Client: The target is YdiZ, an uncharacterized protein from Escherichia coli O157:H7: MASGDLVRYVITVMLHEDTLTEINELNNYLTRDGFLLTMTDDEGNIHELGTNTFGLISTQSEEEIRELVSGLTQSATGKDPEITITTWEEWNSNRK

The starting design is an 80-residue minibinder: SPALDFLDFLINIVKKFDSREAFQMIQQIRRDKKVVRERMAKANDEKLQRDIAKLLKQVLKNVKDVIKREKERKAKGLNQ

Folding the sequences together gives this model.
Amino acid sequence: MASGDLVRYVITVMLHEDTLTEINELNNYLTRDGFLLTMTDDEGNIHELGTNTFGLISTQSEEEIRELVSGLTQSATGKDPEITITTWEEWNSNRK
Amino acid sequence: SPALDFLDFLINIVKKFDSREAFQMIQQIRRDKKVVRERMAKANDEKLQRDIAKLLKQVLKNVKDVIKREKERKAKGLNQ
């Protein structure tokens, strides 16, 4: 419970049989709520996170973020997502 | 592709505004272009063409909404 400590989260939102419009609505709803489509590393390099993947820099817990993302996805698409949450550091290391 | 060209045209329209909302809209459209391109490469059938048509209408609506908010912001003297 590190108050004031920020975590760089990477969240993947999986939807079955998603359409182009559902992807667009998801992006729109999440970005309006402060989620990012890119992540900037400590060297200042900008990384695209990929389809249905979002960044969030937050002091909230993983459980709180899961609830928030689930609600936003329901509002944007009417669907219940499968949500994967990791840290930027872990996500980036596994990607390379 | 006429669809990808149209999305580029919308990006150029949004670029006229120097705001965080405009920048985010450009990033969203760039993501839409990437998905369209990827799906066309896998299977460019009639179902995908209908999905693309719906997407273009939605993106156009989103761009119009951004433009409207930008004009309202300037008329009221509001920052971003």
């Amino acid at each position: 419970m590190a108050s004031g400590d920020l975590v760089r989260y990477v969240i993947t939102v999986m939807l079955h049989e998603d359409t182009l419009t559902e992807i667009n609505e998801l992006n729109n709803y999440l970005t309006r709520d402060g989620f990012l489509l890119t992540m900037t590393d400590d060297e200042g390099n900008i990384h695209e996170l990929g389809t249905n993947t979002f960044g969030l820099i937050s002091t909230q817990s993983e459980e709180e973020i899961r609830e928030l993302v689930s609600g936003l996805t329901q509002s944007a698409t009417g669907k219940d997502p499968e949500i994967t949450i990791t840290t930027w550091e872990e996500w980036n290391s596994n990607r390379k | 592709s006429p669809a990808l060209d149209f999305l580029d045209f919308l990006i150029n329209i949004v670029k006229k505004f120097d705001s965080r909302e405009a920048f985010q809209m450009i990033q969203q459209i760039r993501r839409d272009k990437k998905v369209v391109r990827e799906r066309m490469a896998k299977a460019n059938d009639e179902k995908l063409q209908r999905d693309i048509a719906k997407l273009l209408k939605q993106v156009l609506k989103n761009v119009k909404d951004v433009i409207k908010r930008e004009k309202e912001r300037k008329a009221k003297g509001l920052n971003q």

Where do they meet?

Consultant: The binder's second and third helices lie against a target helix carrying Leu20, Asn24 and Asn27, and the second also reaches neighboring loops and strands. Every structure and binding outcome here comes from computation, not experiment. Each design is compared with the parent sequence, the best one so far.

Client: How does Arg20→Phe affect the binder?

Consultant: It is predicted to outperform the start and becomes the parent sequence. On helix 2, the arginine has no steady target contact, while phenylalanine grazes target Leu36, and binder Gln24 now rests against target Thr31. A nonpolar ring may suit that leucine better than a charge does.

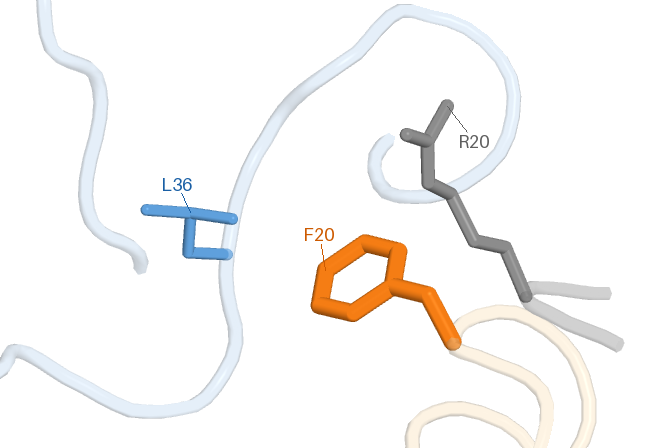
Arg20→Phe beside target Leu36, with the old side chain gray, the new one orange and the target blue. Here and below, any dashes link polar atoms that lie close in one sampled model; the description keeps to bonds found in a majority of the models.

Client: How does Asp32→Tyr/Asn62→Asp/Val66→Phe compare with the parent sequence?

Consultant: It probably falls short in predicted affinity. Binder positions 32 and 62, on helices 2 and 3, both lose hydrogen bonds to target Asn24. The tyrosine instead meets target Leu36 and the Gly34 backbone, suggesting a shifted binder, while the phenylalanine finds no steady partner. No single change can be blamed.

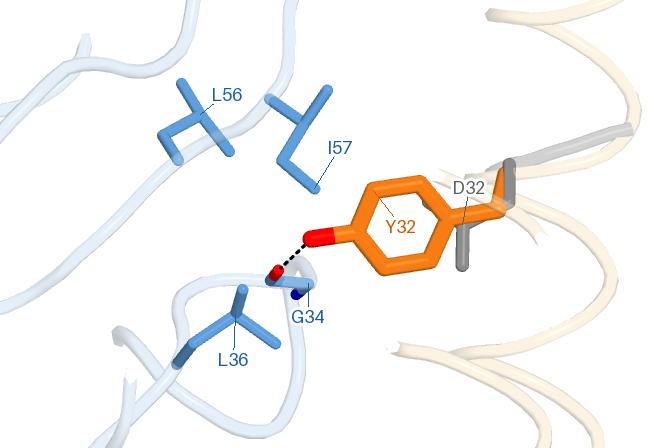
Asp32→Tyr with target Gly34, Leu36, Leu56 and Ile57, the old binder overlaid on the new pose.

Client: Describe the effect of Arg30→His/Arg31→Thr/Asp32→Leu/Leu48→Met.

Consultant: Predicted affinity holds steady. Binder Arg31 gives up hydrogen bonds to target Asn27, Gly50 and Thr53, leaving threonine against target Thr51. The histidine bonds to target Glu48 and the new leucine lies against target Asn24, which may compensate. The methionine stays peripheral.

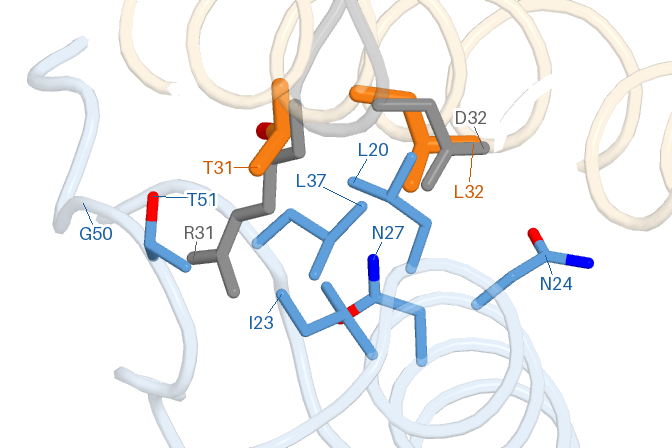
Arg31→Thr/Asp32→Leu among target residues including Asn24, Asn27, Gly50 and Thr51.

Client: Could Gln27→Val/Gln28→Arg/Leu55→Phe strengthen binding?

Consultant: No, predicted binding stays level. The valine reaches target Glu48, the arginine swaps a hydrogen bond to target Thr31 for bonds to Asn24 and Asn28, and the phenylalanine keeps leucine's partners. Binder Arg31, however, loses target Asn27 and Leu37, perhaps offsetting the gains.

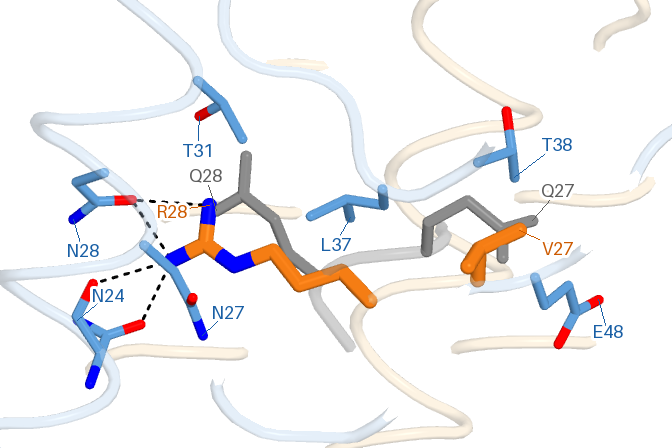
Gln27→Val/Gln28→Arg with target Asn24, Asn28, Thr31, Leu37 and Glu48.

Client: Evaluate Gln27→Ala/Lys54→Glu/Leu55→Phe/Gln58→Gly.

Consultant: It is expected to underperform the parent sequence. Alanine hardly reaches target Leu37 and Thr38, and glycine removes a hydrogen bond from helix 3 to target Glu25. Trimming these side chains may cost useful contact, though the four changes are not separated.

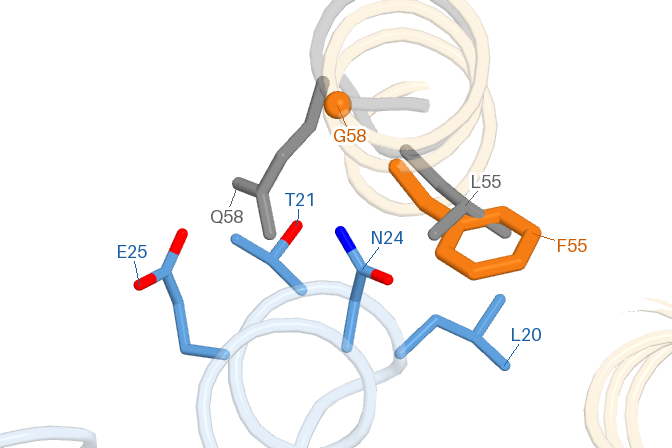
Leu55→Phe/Gln58→Gly facing target Leu20, Thr21, Asn24 and Glu25.

Client: How does Arg39→Val compare in affinity?

Consultant: It is predicted to fall far short. On helix 2, Arg39 forms a salt bridge with target Asp18 and a hydrogen bond to its backbone. With valine, the binder cannot be placed reliably. A short, uncharged side chain can supply neither interaction, which suggests the arginine is an anchor.

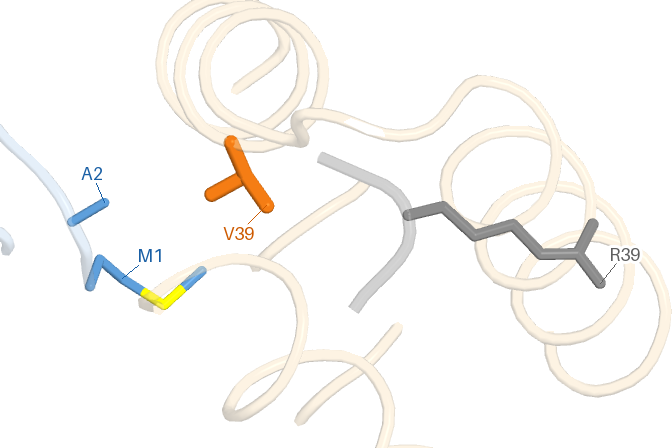
Arg39→Val with target Met1 and Ala2, the old binder overlaid on the new pose.

Client: What happens to affinity with Val35→Ile?

Consultant: Predicted affinity holds steady. Both side chains nestle from helix 2 against target Leu20, Ile23 and Thr51. This largely nonpolar patch seems to accept an extra carbon without rewarding it.

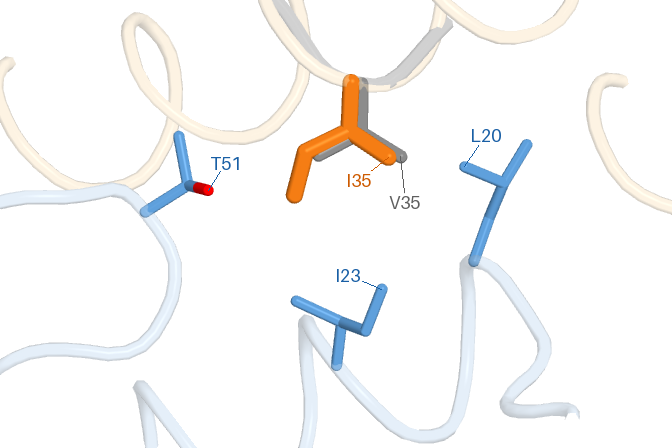
Val35→Ile against target Leu20, Ile23 and Thr51.

Client: Could Arg31→Thr alone boost binding?

Consultant: No, it is predicted to reduce binding. Arginine lies along target Leu37 and hydrogen-bonds to Asn27 and the backbones of Gly50 and Thr53. Threonine only brushes target Asn27 and Thr51, apparently too short to span that network. Its companion changes in the earlier design presumably made up the loss.

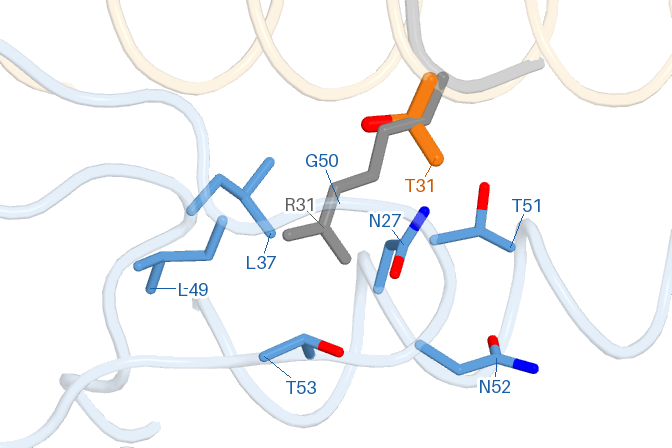
Arg31→Thr with target Asn27, Leu37 and the stretch from Leu49 to Thr53.

Client: How does Val35→Ile/Lys54→Glu/Leu55→Phe affect the binder?

Consultant: It is modelled as weaker than the parent sequence. All three positions keep their partners, so their own contacts do not explain why. Elsewhere, binder Gln28 loses target Thr31, and binder Arg31 loses target Asn27 and Leu37. Lys54→Glu/Leu55→Phe now appears in two weaker designs, making that pair a suspect.

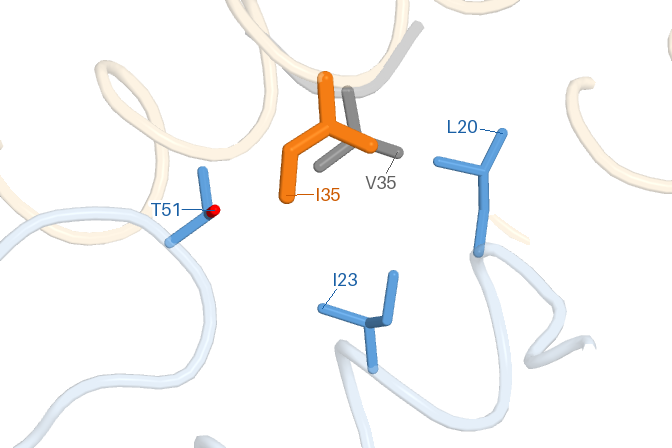
Val35→Ile beside target Leu20, Ile23 and Thr51.

Client: How does Gln27→Val/Gln28→Arg/Asp32→Tyr compare?

Consultant: It comes out ahead in predicted affinity, and all three changes join Phe20 in the parent sequence. The valine meets target Leu37 and Glu48, and the arginine hydrogen-bonds to target Asn24 and Asn28. The tyrosine keeps a bond to target Asn24 while also covering Ile23 and Asn27, so it may help by combining polar and packing contacts. The first two changes were neutral alongside Phe55, and Tyr32 belonged to a probably weaker design, so context appears to matter.

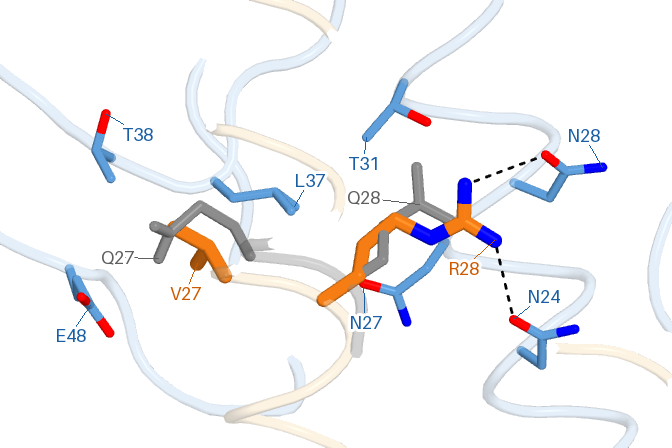
Gln27→Val/Gln28→Arg near target Asn24, Asn27, Asn28, Leu37 and Glu48.

Client: Describe the effect of Gln58→Gly.

Consultant: Predicted affinity is about unchanged. The glutamine touches target Thr21 and hydrogen-bonds to Asn24, and glycine does neither. That bond may be dispensable because binder Arg28 and Tyr32 also engage the same asparagine.

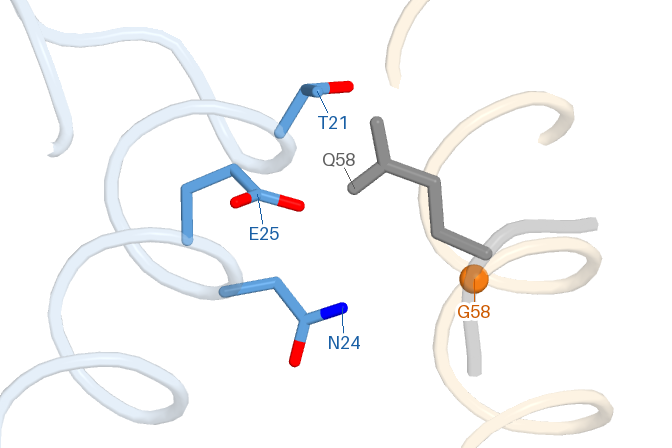
Gln58→Gly opposite target Thr21, Asn24 and Glu25.

Client: Could Lys34→Ala/Lys54→Glu/Gln58→Gly improve binding?

Consultant: No, binding is expected to stay level. Alanine loses the lysine's contact with target Thr51, glycine again sheds glutamine's contacts, and binder position 54 only skims target Thr21 with either charge. New hydrogen bonds from binder Asp51 and Asn62 may compensate.

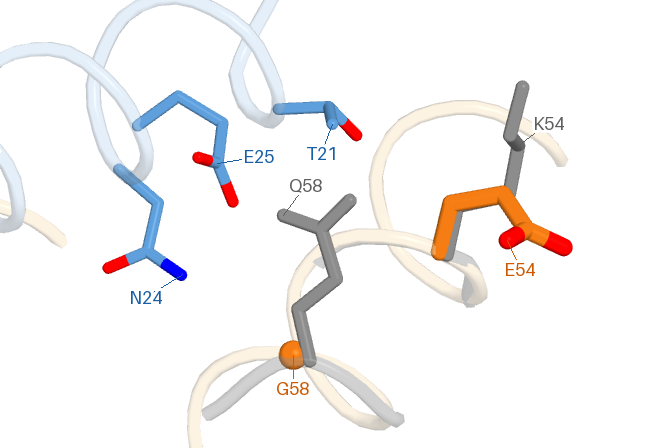
Lys54→Glu/Gln58→Gly with target Thr21, Asn24 and Glu25.

Client: Evaluate Ile13→Gln/Phe23→Leu/Val35→Ile.

Consultant: It is predicted to match the parent sequence. Position 13, on binder helix 1, has no steady target contact either way. The leucine loses the ring's packing against target Thr38, while the new isoleucine adds target Ile23, possibly an even trade.

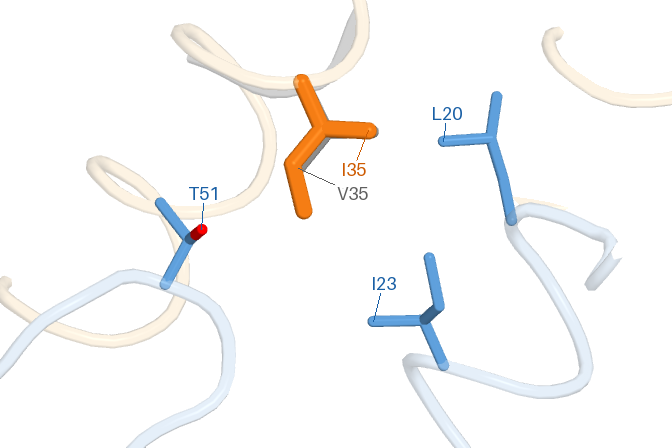
Val35→Ile among target Leu20, Ile23 and Thr51.

Client: How does Arg39→Ser compare in affinity?

Consultant: It falls short in the predictions. Both links to target Asp18 disappear, and the binder sits differently, with serine just grazing target Leu6. Polarity alone seems no substitute for arginine's reach and charge.

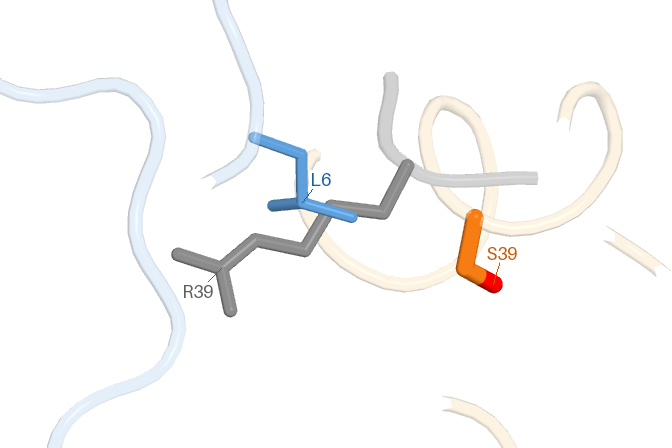
Arg39→Ser with target Leu6, the old binder overlaid on the new pose.

Client: What does Gln58→Thr do to affinity?

Consultant: Computed affinity holds steady. Threonine retains the hydrogen bond to target Asn24 but drops the packing against Thr21. As with glycine, this parent sequence seems to depend little on that side chain.

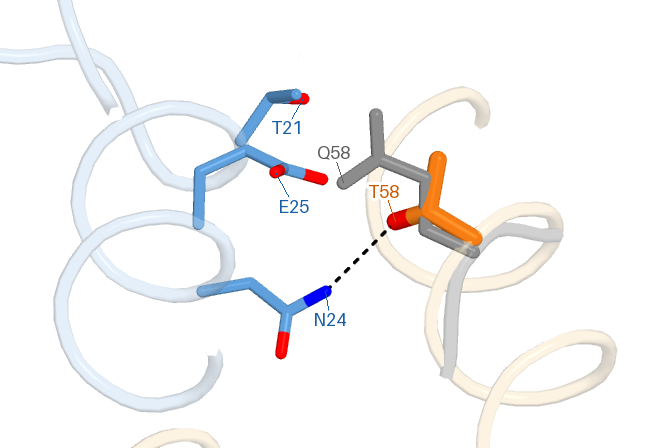
Gln58→Thr facing target Thr21, Asn24 and Glu25.

Client: Could Arg28→Thr/Val35→Lys/Arg39→Thr/Asp51→Ile boost binding?

Consultant: No, predicted binding drops sharply, and no reliable arrangement of the complex emerges. The changes remove the arginines that engage target Asn24, Asn28 and Asp18, and the aspartate bonded to the backbone of target Leu20. They also put a charge where valine met that leucine. Losing binder Arg39 plausibly contributes, but its share is unknown.

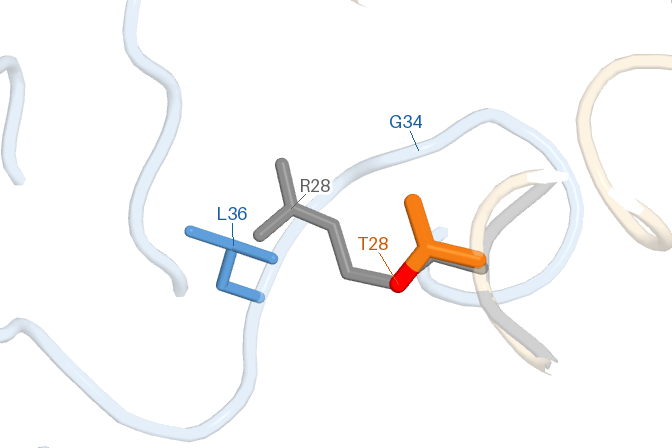
Arg28→Thr with target Gly34 and Leu36, the old binder overlaid on the new pose.

Client: How does Arg28→Gln/Tyr32→Phe/Val35→Leu/Glu70→Ala affect the binder?

Consultant: It is expected to match the parent sequence. Glutamine still bonds to target Asn24 and Asn28, phenylalanine covers target Ile23 and Asn24 without a hydrogen bond, and leucine fits the patch around target Leu20. Binder position 70 stays off the interface. The tyrosine's ring may therefore matter more than its hydroxyl.

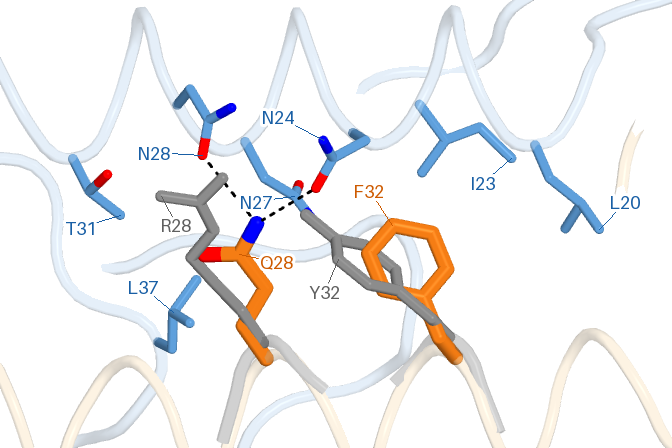
Arg28→Gln/Tyr32→Phe with target Ile23, Asn24, Asn27, Asn28 and Leu37.

Client: How does Lys54→Glu/Gln58→Gly/Glu70→Gln compare?

Consultant: Its predicted affinity closely matches that of the parent sequence. Binder positions 54 and 70 make little or no contact before or after. Glycine gives up the bond to target Asn24, while binder Asp51 gains bonds to target Thr21, perhaps balancing it.

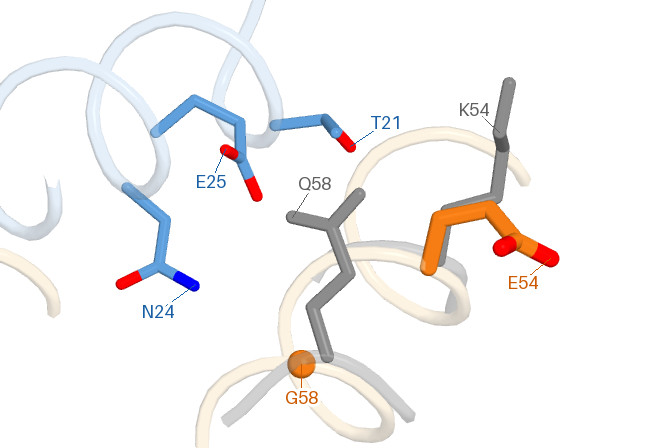
Lys54→Glu/Gln58→Gly near target Thr21, Asn24 and Glu25.

Client: Describe the effect of Val35→Ile/Leu55→Phe/Leu56→Lys/Gln58→Gly.

Consultant: Predicted affinity rises slightly, and all four changes are kept. Isoleucine adds contact with target Ile23, phenylalanine stays against target Leu20 and Asn24, lysine has no steady partner, and glycine loses a hydrogen bond. Binder Gln24, Arg28 and Arg31 each gain a hydrogen bond, though Arg31 also loses one. The small benefit may reflect a subtle resettling and cannot be assigned to one change.

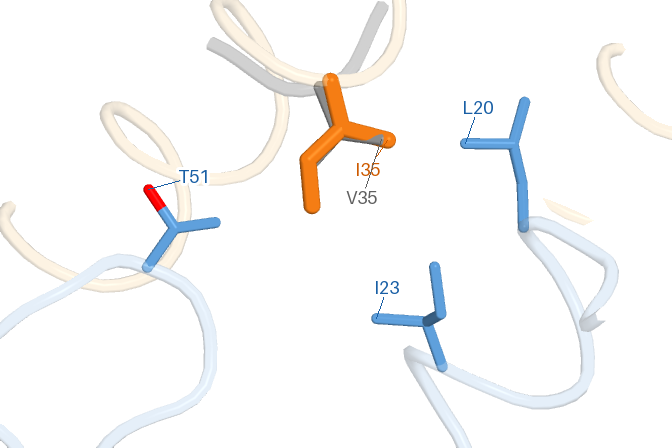
Val35→Ile next to target Leu20, Ile23 and Thr51.

Client: Which design is best overall?

Consultant: That last one, which is predicted to bind far better than the start and has a confidently modelled interface. It carries Arg20→Phe/Gln27→Val/Gln28→Arg/Asp32→Tyr/Val35→Ile/Leu55→Phe/Leu56→Lys/Gln58→Gly.

Its sequence is: SPALDFLDFLINIVKKFDSFEAFQMIVRIRRYKKIVRERMAKANDEKLQRDIAKFKKGVLKNVKDVIKREKERKAKGLNQ

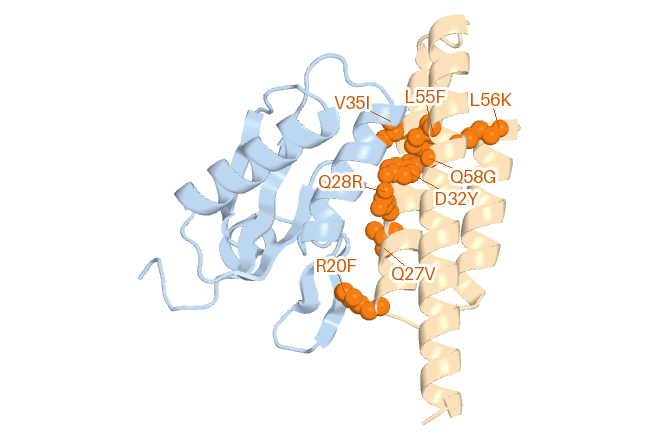
The whole final complex, with the target pale blue, the binder pale orange and side chains that differ from the start as orange spheres.

Client: What does this target want from a binder?

Consultant: The predictions favor two arginines on binder helix 2: Arg39 to pair with target Asp18, and Arg31 to reach the target backbone around Gly50 and Thr53. They also favor a long hydrogen-bonding side chain at binder position 28 and an aromatic ring at 32, together facing the target's asparagine-rich helix.

Around that polar center, they favor nonpolar contacts: binder Phe20 beside target Leu36, binder Val27 on target Leu37, and valine, isoleucine or leucine at binder position 35 against target Leu20. Helix 3 supports these through Asp51, Asn62 and a hydrophobic residue at 55, while position 58 is tolerant once Val27, Arg28 and Tyr32 are present.

The predictions argue most clearly against shortening binder Arg39 or Arg31. More tentatively, since the evidence comes from combined changes, they disfavor a charge at binder position 35 and the pairing of Glu54 with Phe55.